Mutating a nanobody against a Mycobacteriales polyketide cyclase

The target was a polyketide cyclase from Mycobacteriales, possibly a single domain of the full protein. Its modelled binding site was a largely hydrophobic surface assembled from strands, loops and a few helical residues.

Target sequence: MAFDLEPFDESYFDSAPMTYVIDVNIPVTPEKAWAEFTRQNTLDWCRALKSVRYTSPEPYAVGTTRSVALAPGFITMDERFFLWDEDSSTSTYKHAFHGVRASIPGLKKFGEYTEVSPTDSGSRLVWKFAMELGGVGLPSFLSGPISSGAFGTVKNDTVRYFTQR

Starting nanobody: QVQLVQSGGGLVQAGGSLRLSCAASVRNAIVLLMGWYRQAPGKQRELVADIWYVGVTRYADSGKGRFTISRDNAKNTVYLQMNRLKPEDTAVYYCHALYVSGGFGEAWGQGTQVTVSS

Computed backbone of the complex, before any changes:
Amino acid sequence: MAFDLEPFDESYFDSAPMTYVIDVNIPVTPEKAWAEFTRQNTLDWCRALKSVRYTSPEPYAVGTTRSVALAPGFITMDERFFLWDEDSSTSTYKHAFHGVRASIPGLKKFGEYTEVSPTDSGSRLVWKFAMELGGVGLPSFLSGPISSGAFGTVKNDTVRYFTQR
Amino acid sequence: QVQLVQSGGGLVQAGGSLRLSCAASVRNAIVLLMGWYRQAPGKQRELVADIWYVGVTRYADSGKGRFTISRDNAKNTVYLQMNRLKPEDTAVYYCHALYVSGGFGEAWGQGTQVTVSS
């Protein structure tokens, strides 16, 4: 069973009721990090994800689609990228998507913004998550920033992955 | 950050009943989905039942009509009532949770043995 999600644009990452930001340095070049985020079966280093598969043809750009299964595998999301910018002159790479459909009752909006840029010793990874739950009478703590939890696991898995390289 | 503590289980004769409980210790998170998986020796871990924060439930065919899942969102606790137990229900039962605290995460309980004797 899948439910439609509402689209949004980049400004949503500043206004979403639930947000999380990963902002870390990793010891790999921006090009190497970007290659990992844009390969087929990307994010396979995250224990929370069962599979991530790009579903539109290369080259990837605005309009690219991707399908994700969470663990357990009955939780799915279809994603559409509305931002895709690869600037090799500054070694700065970014994309963002919103969810299109998901198998999560009550989810209205979900999306991610990812940016990799150079540092003296590797890259800076900025990875933002934004979401909104629907439904009458949702608790007030579902609005505003959320500081830890599942994205902390994604953060830790990602830092470990790139540090071991 | 999310810890699941299971209780219940044990040995019961066929036709009997057991109730499993699982409480989630959470901070700054909402537990969207809670449920139960089971694994018998030599078999893959399989879904038994789960329940979303908003009350939507799923049941595996093997327990449909005999098992009832419920949750108390205030206590972050899920319950599985298992009636008319069969020897085929013998397995280790694992609590599972999907939670959000800025994104999605999962946690598993330690497992509890359920043994149904004929």

Every structure and outcome described here was predicted by computation, and none was measured. Residues are numbered sequentially along each chain, not by an antibody scheme. Mutations were always in the nanobody, and the residues it touched belong to the target.

The starting nanobody, the initial working design, had no reliable pose, so its contacts were unknown. The first mutant, Arg58→Phe in CDR2, exchanged a positive charge for an aromatic ring. It ranked lower and could not be placed confidently either.

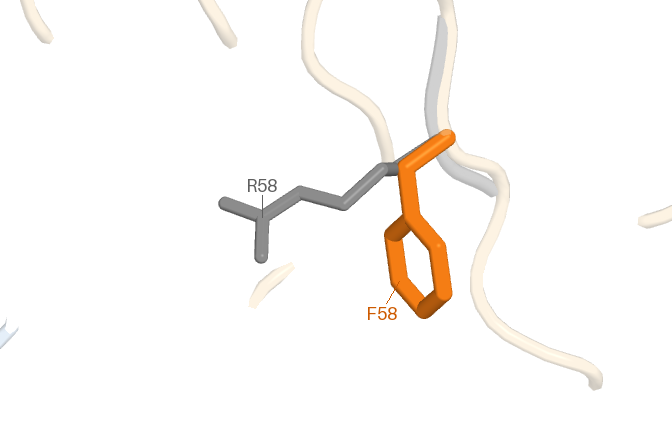
Arg58→Phe, with the old side chain gray and the new one orange; target residues, blue elsewhere, are too distant to appear. Throughout, dashed lines are the polar contacts of just the one model drawn; the text goes by what most predictions agree on, which may be fewer bonds.

Leu32→Asn made a hydrophobic CDR1 position polar. This was predicted to be damaging, though without a dependable pose there was no structural explanation.

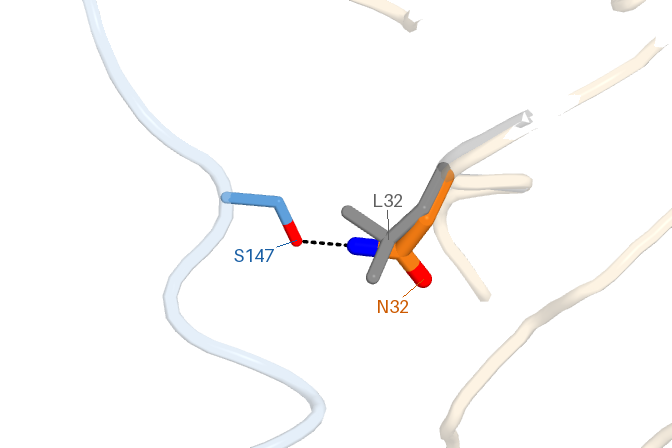
Leu32→Asn, with target Ser147.

Gly102→Ile added a branched side chain to CDR3. The ranking hardly moved, and glycine stayed. The isoleucine lay against target Tyr20 and Phe151, but these hydrophobic contacts brought no evident benefit.

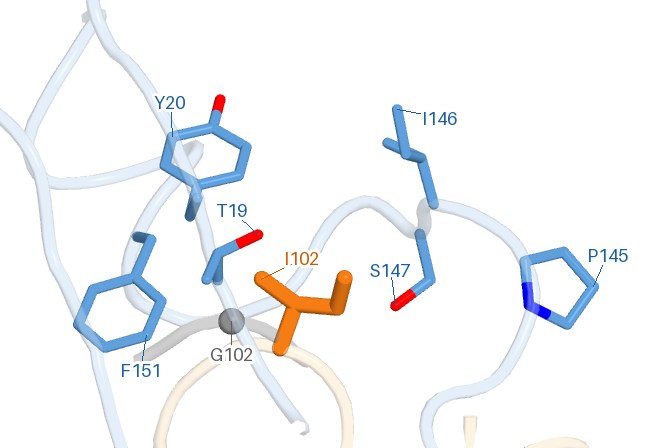
Gly102→Ile, with target Tyr20, Ile146 and Phe151.

The next mutant combined Tyr53→Ser in CDR2 with Leu98→Tyr in CDR3, removing one ring and adding another. Predicted binding was weaker. The pose remained uncertain, and neither mutation could be blamed individually.

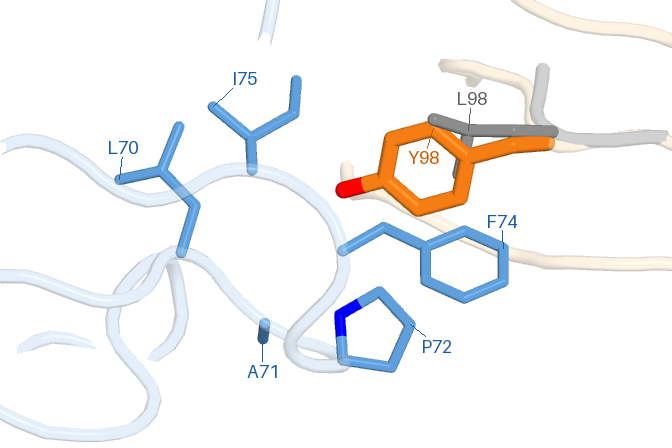
Leu98→Tyr, with target Leu70, Pro72 and Ile75.

Tyr53→Trp enlarged that same CDR2 aromatic. This mutant ranked higher and became the working design. In a now confident pose, Trp53 met target Ile104, Pro105, Gly106 and Leu133 and hydrogen-bonded to the backbone of Gly134. The broad indole probably bridged these two stretches of the target better than tyrosine could.

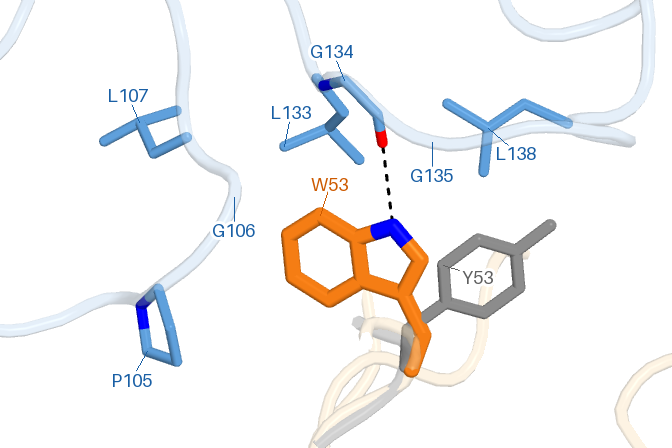
Tyr53→Trp, with target Pro105, Gly106, Leu133 and Gly134.

Ser101→Asn altered a CDR3 residue with no persistent target contact. It was predicted to be tolerated, without gain, and was not kept. Asparagine found no partner either, consistent with a neutral polar exchange, although nanobody Phe104 lost touch with target Phe151.

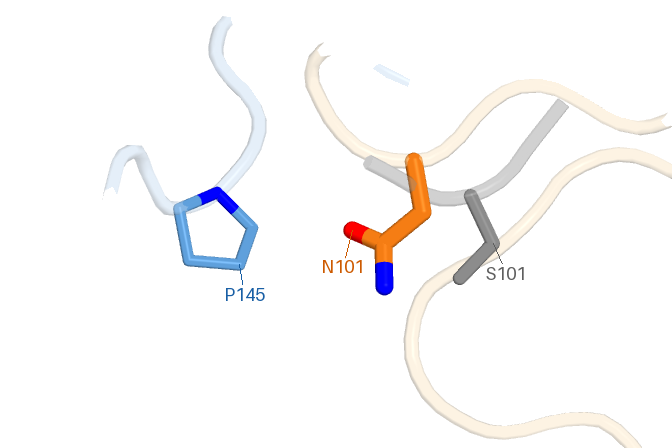
Ser101→Asn, with target Pro145.

Leu33→Ala shortened a CDR1 side chain that rested on target Phe74. The mutation was expected to hurt, and the pose became unreliable. Alanine was presumably too short to cover the ring.

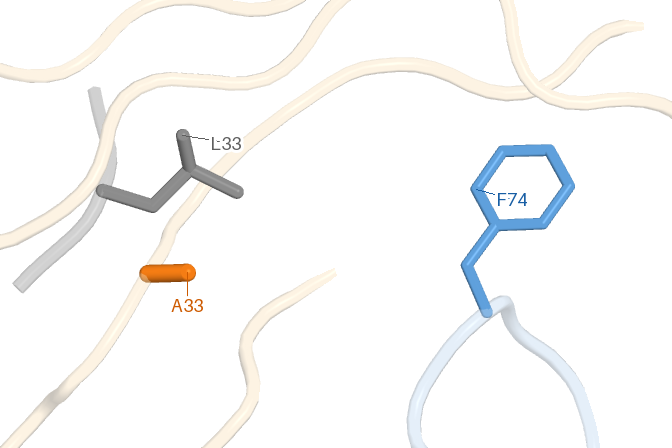
Leu33→Ala, with target Phe74.

Trp53→Gln replaced the indole lying against target Pro105 and Leu133 with a flexible amide. Predicted binding was much weaker, with no trustworthy pose. Glutamine can also donate a hydrogen bond, so the large nonpolar face was probably what it lacked.

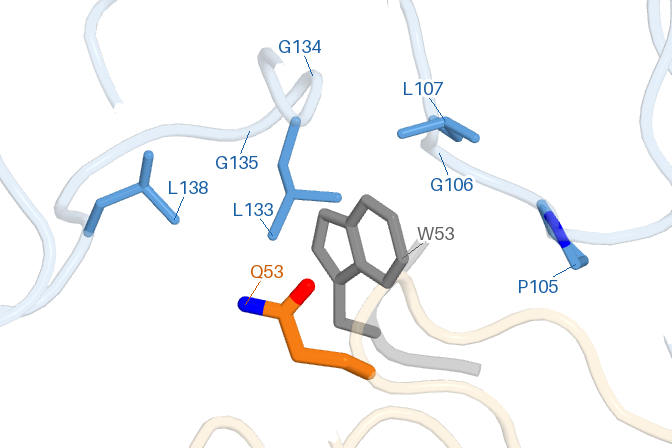
Trp53→Gln, with target Pro105, Leu133 and Gly134.

Ile30→Met and Trp53→Ser then came together, changing both the indole and a CDR1 residue that touched target Leu133, Leu138, Pro139 and Leu142. The pair ranked far lower and could not be placed reliably. Losing tryptophan may have been enough, judging by the glutamine mutant, so methionine's own effect remained unknown.

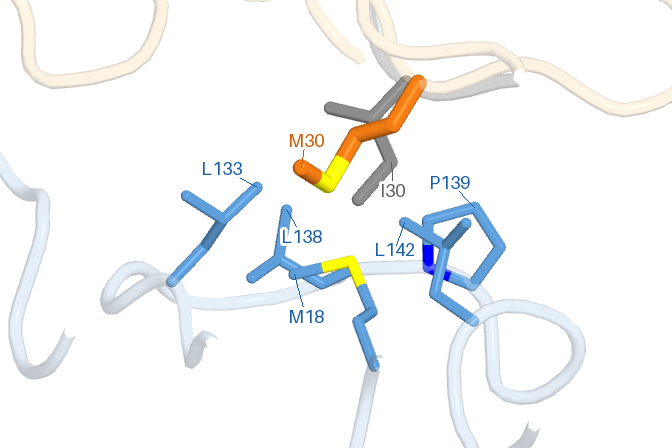
Ile30→Met, with target Leu133, Leu138, Pro139 and Leu142.

Trp52→Phe reduced the neighbouring CDR2 aromatic, which sat against target Ile104 and Pro105. Though conservative, it was predicted to be severely damaging, and confidence in the pose disappeared. An aromatic ring alone seemed insufficient, suggesting that the indole's size or shape mattered.

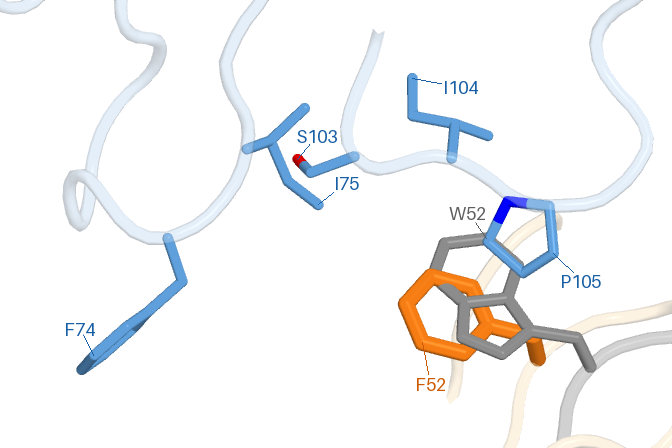
Trp52→Phe, with target Ile75, Ile104 and Pro105.

Gly103→Phe put a ring at a CDR3 position that only grazed target Ile146, Ser147 and Phe151. The mutant ranked far higher and became the working design, with Trp53 retained. The nanobody shifted, and Phe103 settled among target Ala48, Leu49, Leu70, Phe110, Phe129 and Val154, apparently filling a hydrophobic pocket that glycine could not. Nanobody Ile30 gained target Met18, nanobody Phe104 traded target Phe151 for Phe110, and Trp53 left target Pro105.

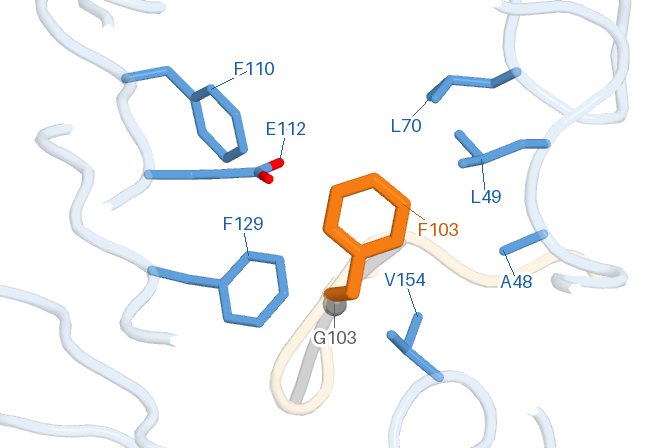
Gly103→Phe, with target Leu49, Leu70, Phe110, Phe129 and Val154.

Ser101→His returned to the serine, which still had no steady partner. Predicted binding weakened. Histidine merely brushed target Phe151, while nanobody Phe104 lost target Phe110. Unlike the smaller asparagine tested in the earlier design, the ring may have disturbed useful packing along the loop.

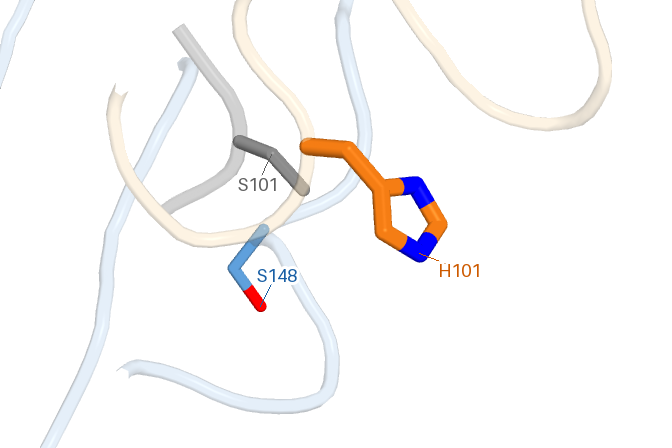
Ser101→His, with target Ser148.

Phe104→Gly removed the CDR3 ring that contacted target Leu70, Ile104 and Phe110. This was expected to hurt badly. Glycine made no lasting contact, and as the pose moved, nanobody Phe103, Trp53 and Arg58 lost target Leu70, Leu138 and Phe74, respectively. Trp53 regained target Pro105, and Ser101 formed a backbone hydrogen bond with target Ala150, but these apparently could not replace the missing hydrophobic bulk.

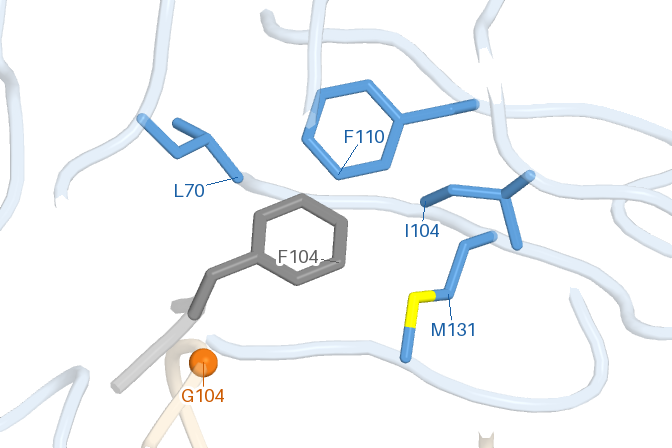
Phe104→Gly, with target Leu70, Ile104, Phe110 and Met131.

Val54→Thr and Leu98→Phe changed a CDR2 residue touching target Pro105 and a CDR3 residue touching target Ile75. The combination was predicted to be advantageous, and both entered the working design. Thr54 stayed on Pro105, while Phe98 kept Ile75 and also reached Leu70, Pro72 and Ile104. Nanobody His96 and Glu106 gained target Pro72 and Ala71, respectively. Trp53 lost target Ile104, and its hydrogen bond to Gly134 gave way to simple packing. The wider reach of Phe98 was a plausible explanation, but neither mutation was tested alone.

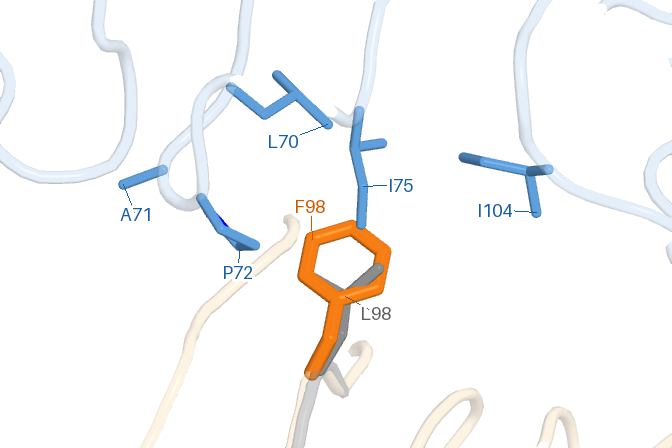
Leu98→Phe, with target Leu70, Pro72, Ile75 and Ile104.

Gly102→Lys introduced a long, charged side chain where glycine lightly touched target Tyr20, Phe129 and Ile146. It ranked far lower, leaving no dependable pose. Since isoleucine had been tolerated, charge in nonpolar surroundings was a likely problem, although the loop may also have had less room than in the starting design.

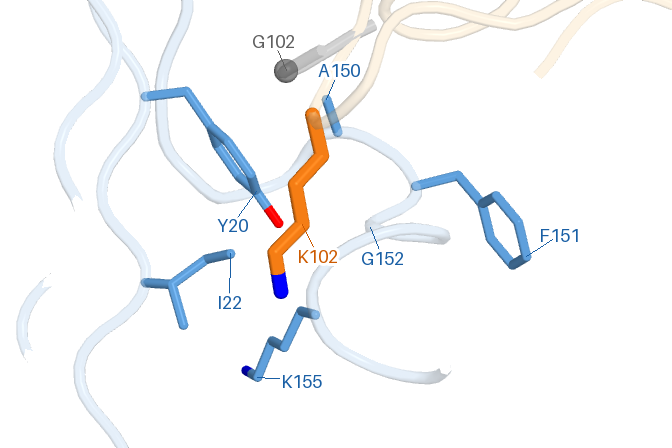
Gly102→Lys, with target Tyr20, Phe151 and Lys155.

Glu106→Gly deleted a CDR3 side chain lying along target Ala71 and Pro72. Predicted binding fell sharply. Those contacts vanished, and nanobody Leu33 and Phe98 also lost target Phe74 and Pro72, respectively. Glutamate probably helped seat the nanobody against this target loop through packing, and glycine may also have loosened CDR3.

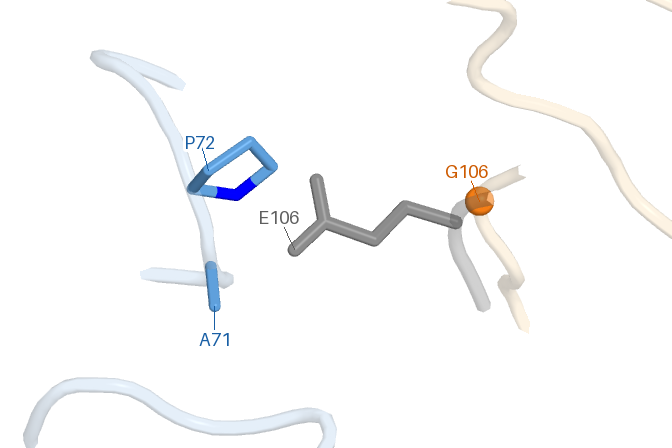
Glu106→Gly, with target Ala71 and Pro72.

Thr54→His and Phe103→Val enlarged the residue on target Pro105 and shrank the one in the pocket around target Phe110 and Phe129. Together they were predicted to be highly damaging, and the pose became uncertain. Valine was probably too small for the pocket, but histidine could have contributed.

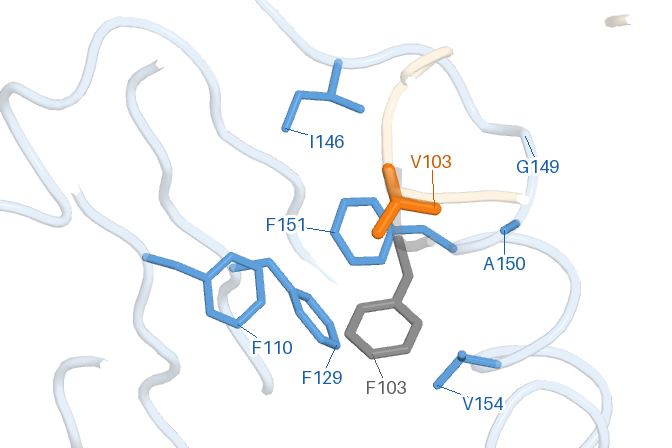
Phe103→Val, with target Phe110, Phe129 and Val154.

Val56→Phe enlarged another CDR2 residue on target Pro105, while Phe104→Tyr added a hydroxyl to the ring among target Leu70, Ile104, Phe110 and Met131. This mutant ranked much lower. In a shifted pose, Phe56 kept Pro105 and reached Met1, while Tyr104 hydrogen-bonded to the backbones of Ala48 and Ala71 and lay against Ala48, Leu70 and Pro72. Nanobody His96, Phe98 and Phe103 lost target Pro72, Ile104 and Phe110, respectively. Satisfying the hydroxyl may have drawn CDR3 out of position, though the two mutations were not separated.

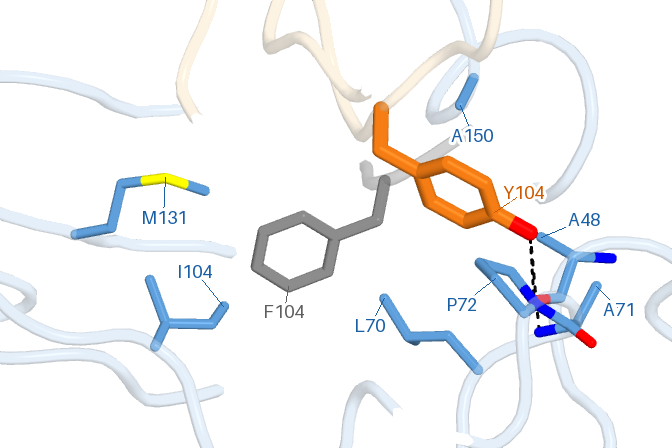
Phe104→Tyr, with target Ala48, Leu70, Ala71 and Pro72.

The best design therefore carried Tyr53→Trp, Val54→Thr, Leu98→Phe and Gly103→Phe. It ranked far higher than the start and had a confidently predicted interface.

Final nanobody: QVQLVQSGGGLVQAGGSLRLSCAASVRNAIVLLMGWYRQAPGKQRELVADIWWTGVTRYADSGKGRFTISRDNAKNTVYLQMNRLKPEDTAVYYCHAFYVSGFFGEAWGQGTQVTVSS

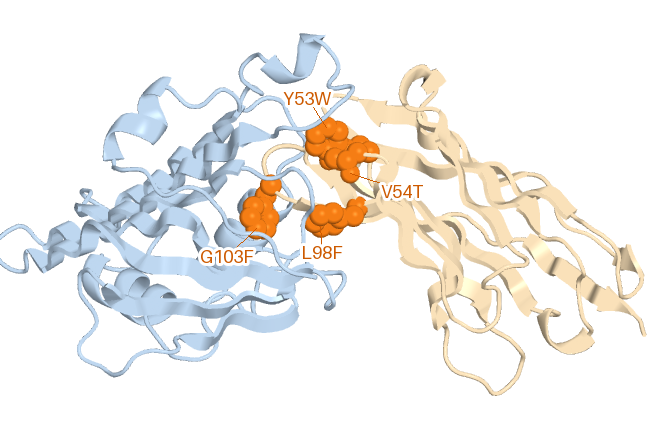
The final complex, with the target pale blue, the nanobody pale orange and the mutated side chains as orange spheres.

Against this target, the predictions favored large aromatic side chains at particular positions. In CDR3, Phe103 occupied the pocket lined by target Leu49, Phe110, Phe129 and Val154, while Phe104 and Phe98 covered the adjoining surface around target Leu70 and Ile104. In CDR2, tryptophan was preferred at both 52, against target Ile104 and Pro105, and 53, against target Gly106 and Leu133. Nanobody Leu33 and Glu106 supplied side chains long enough to reach the target loop from Ala71 to Phe74.

The predictions argued against shrinking Leu33, Trp52, Trp53, Phe103, Phe104 or Glu106, and against lysine at 102 or histidine at 101. They also favored preserving close hydrophobic packing over gaining hydrogen bonds at its expense.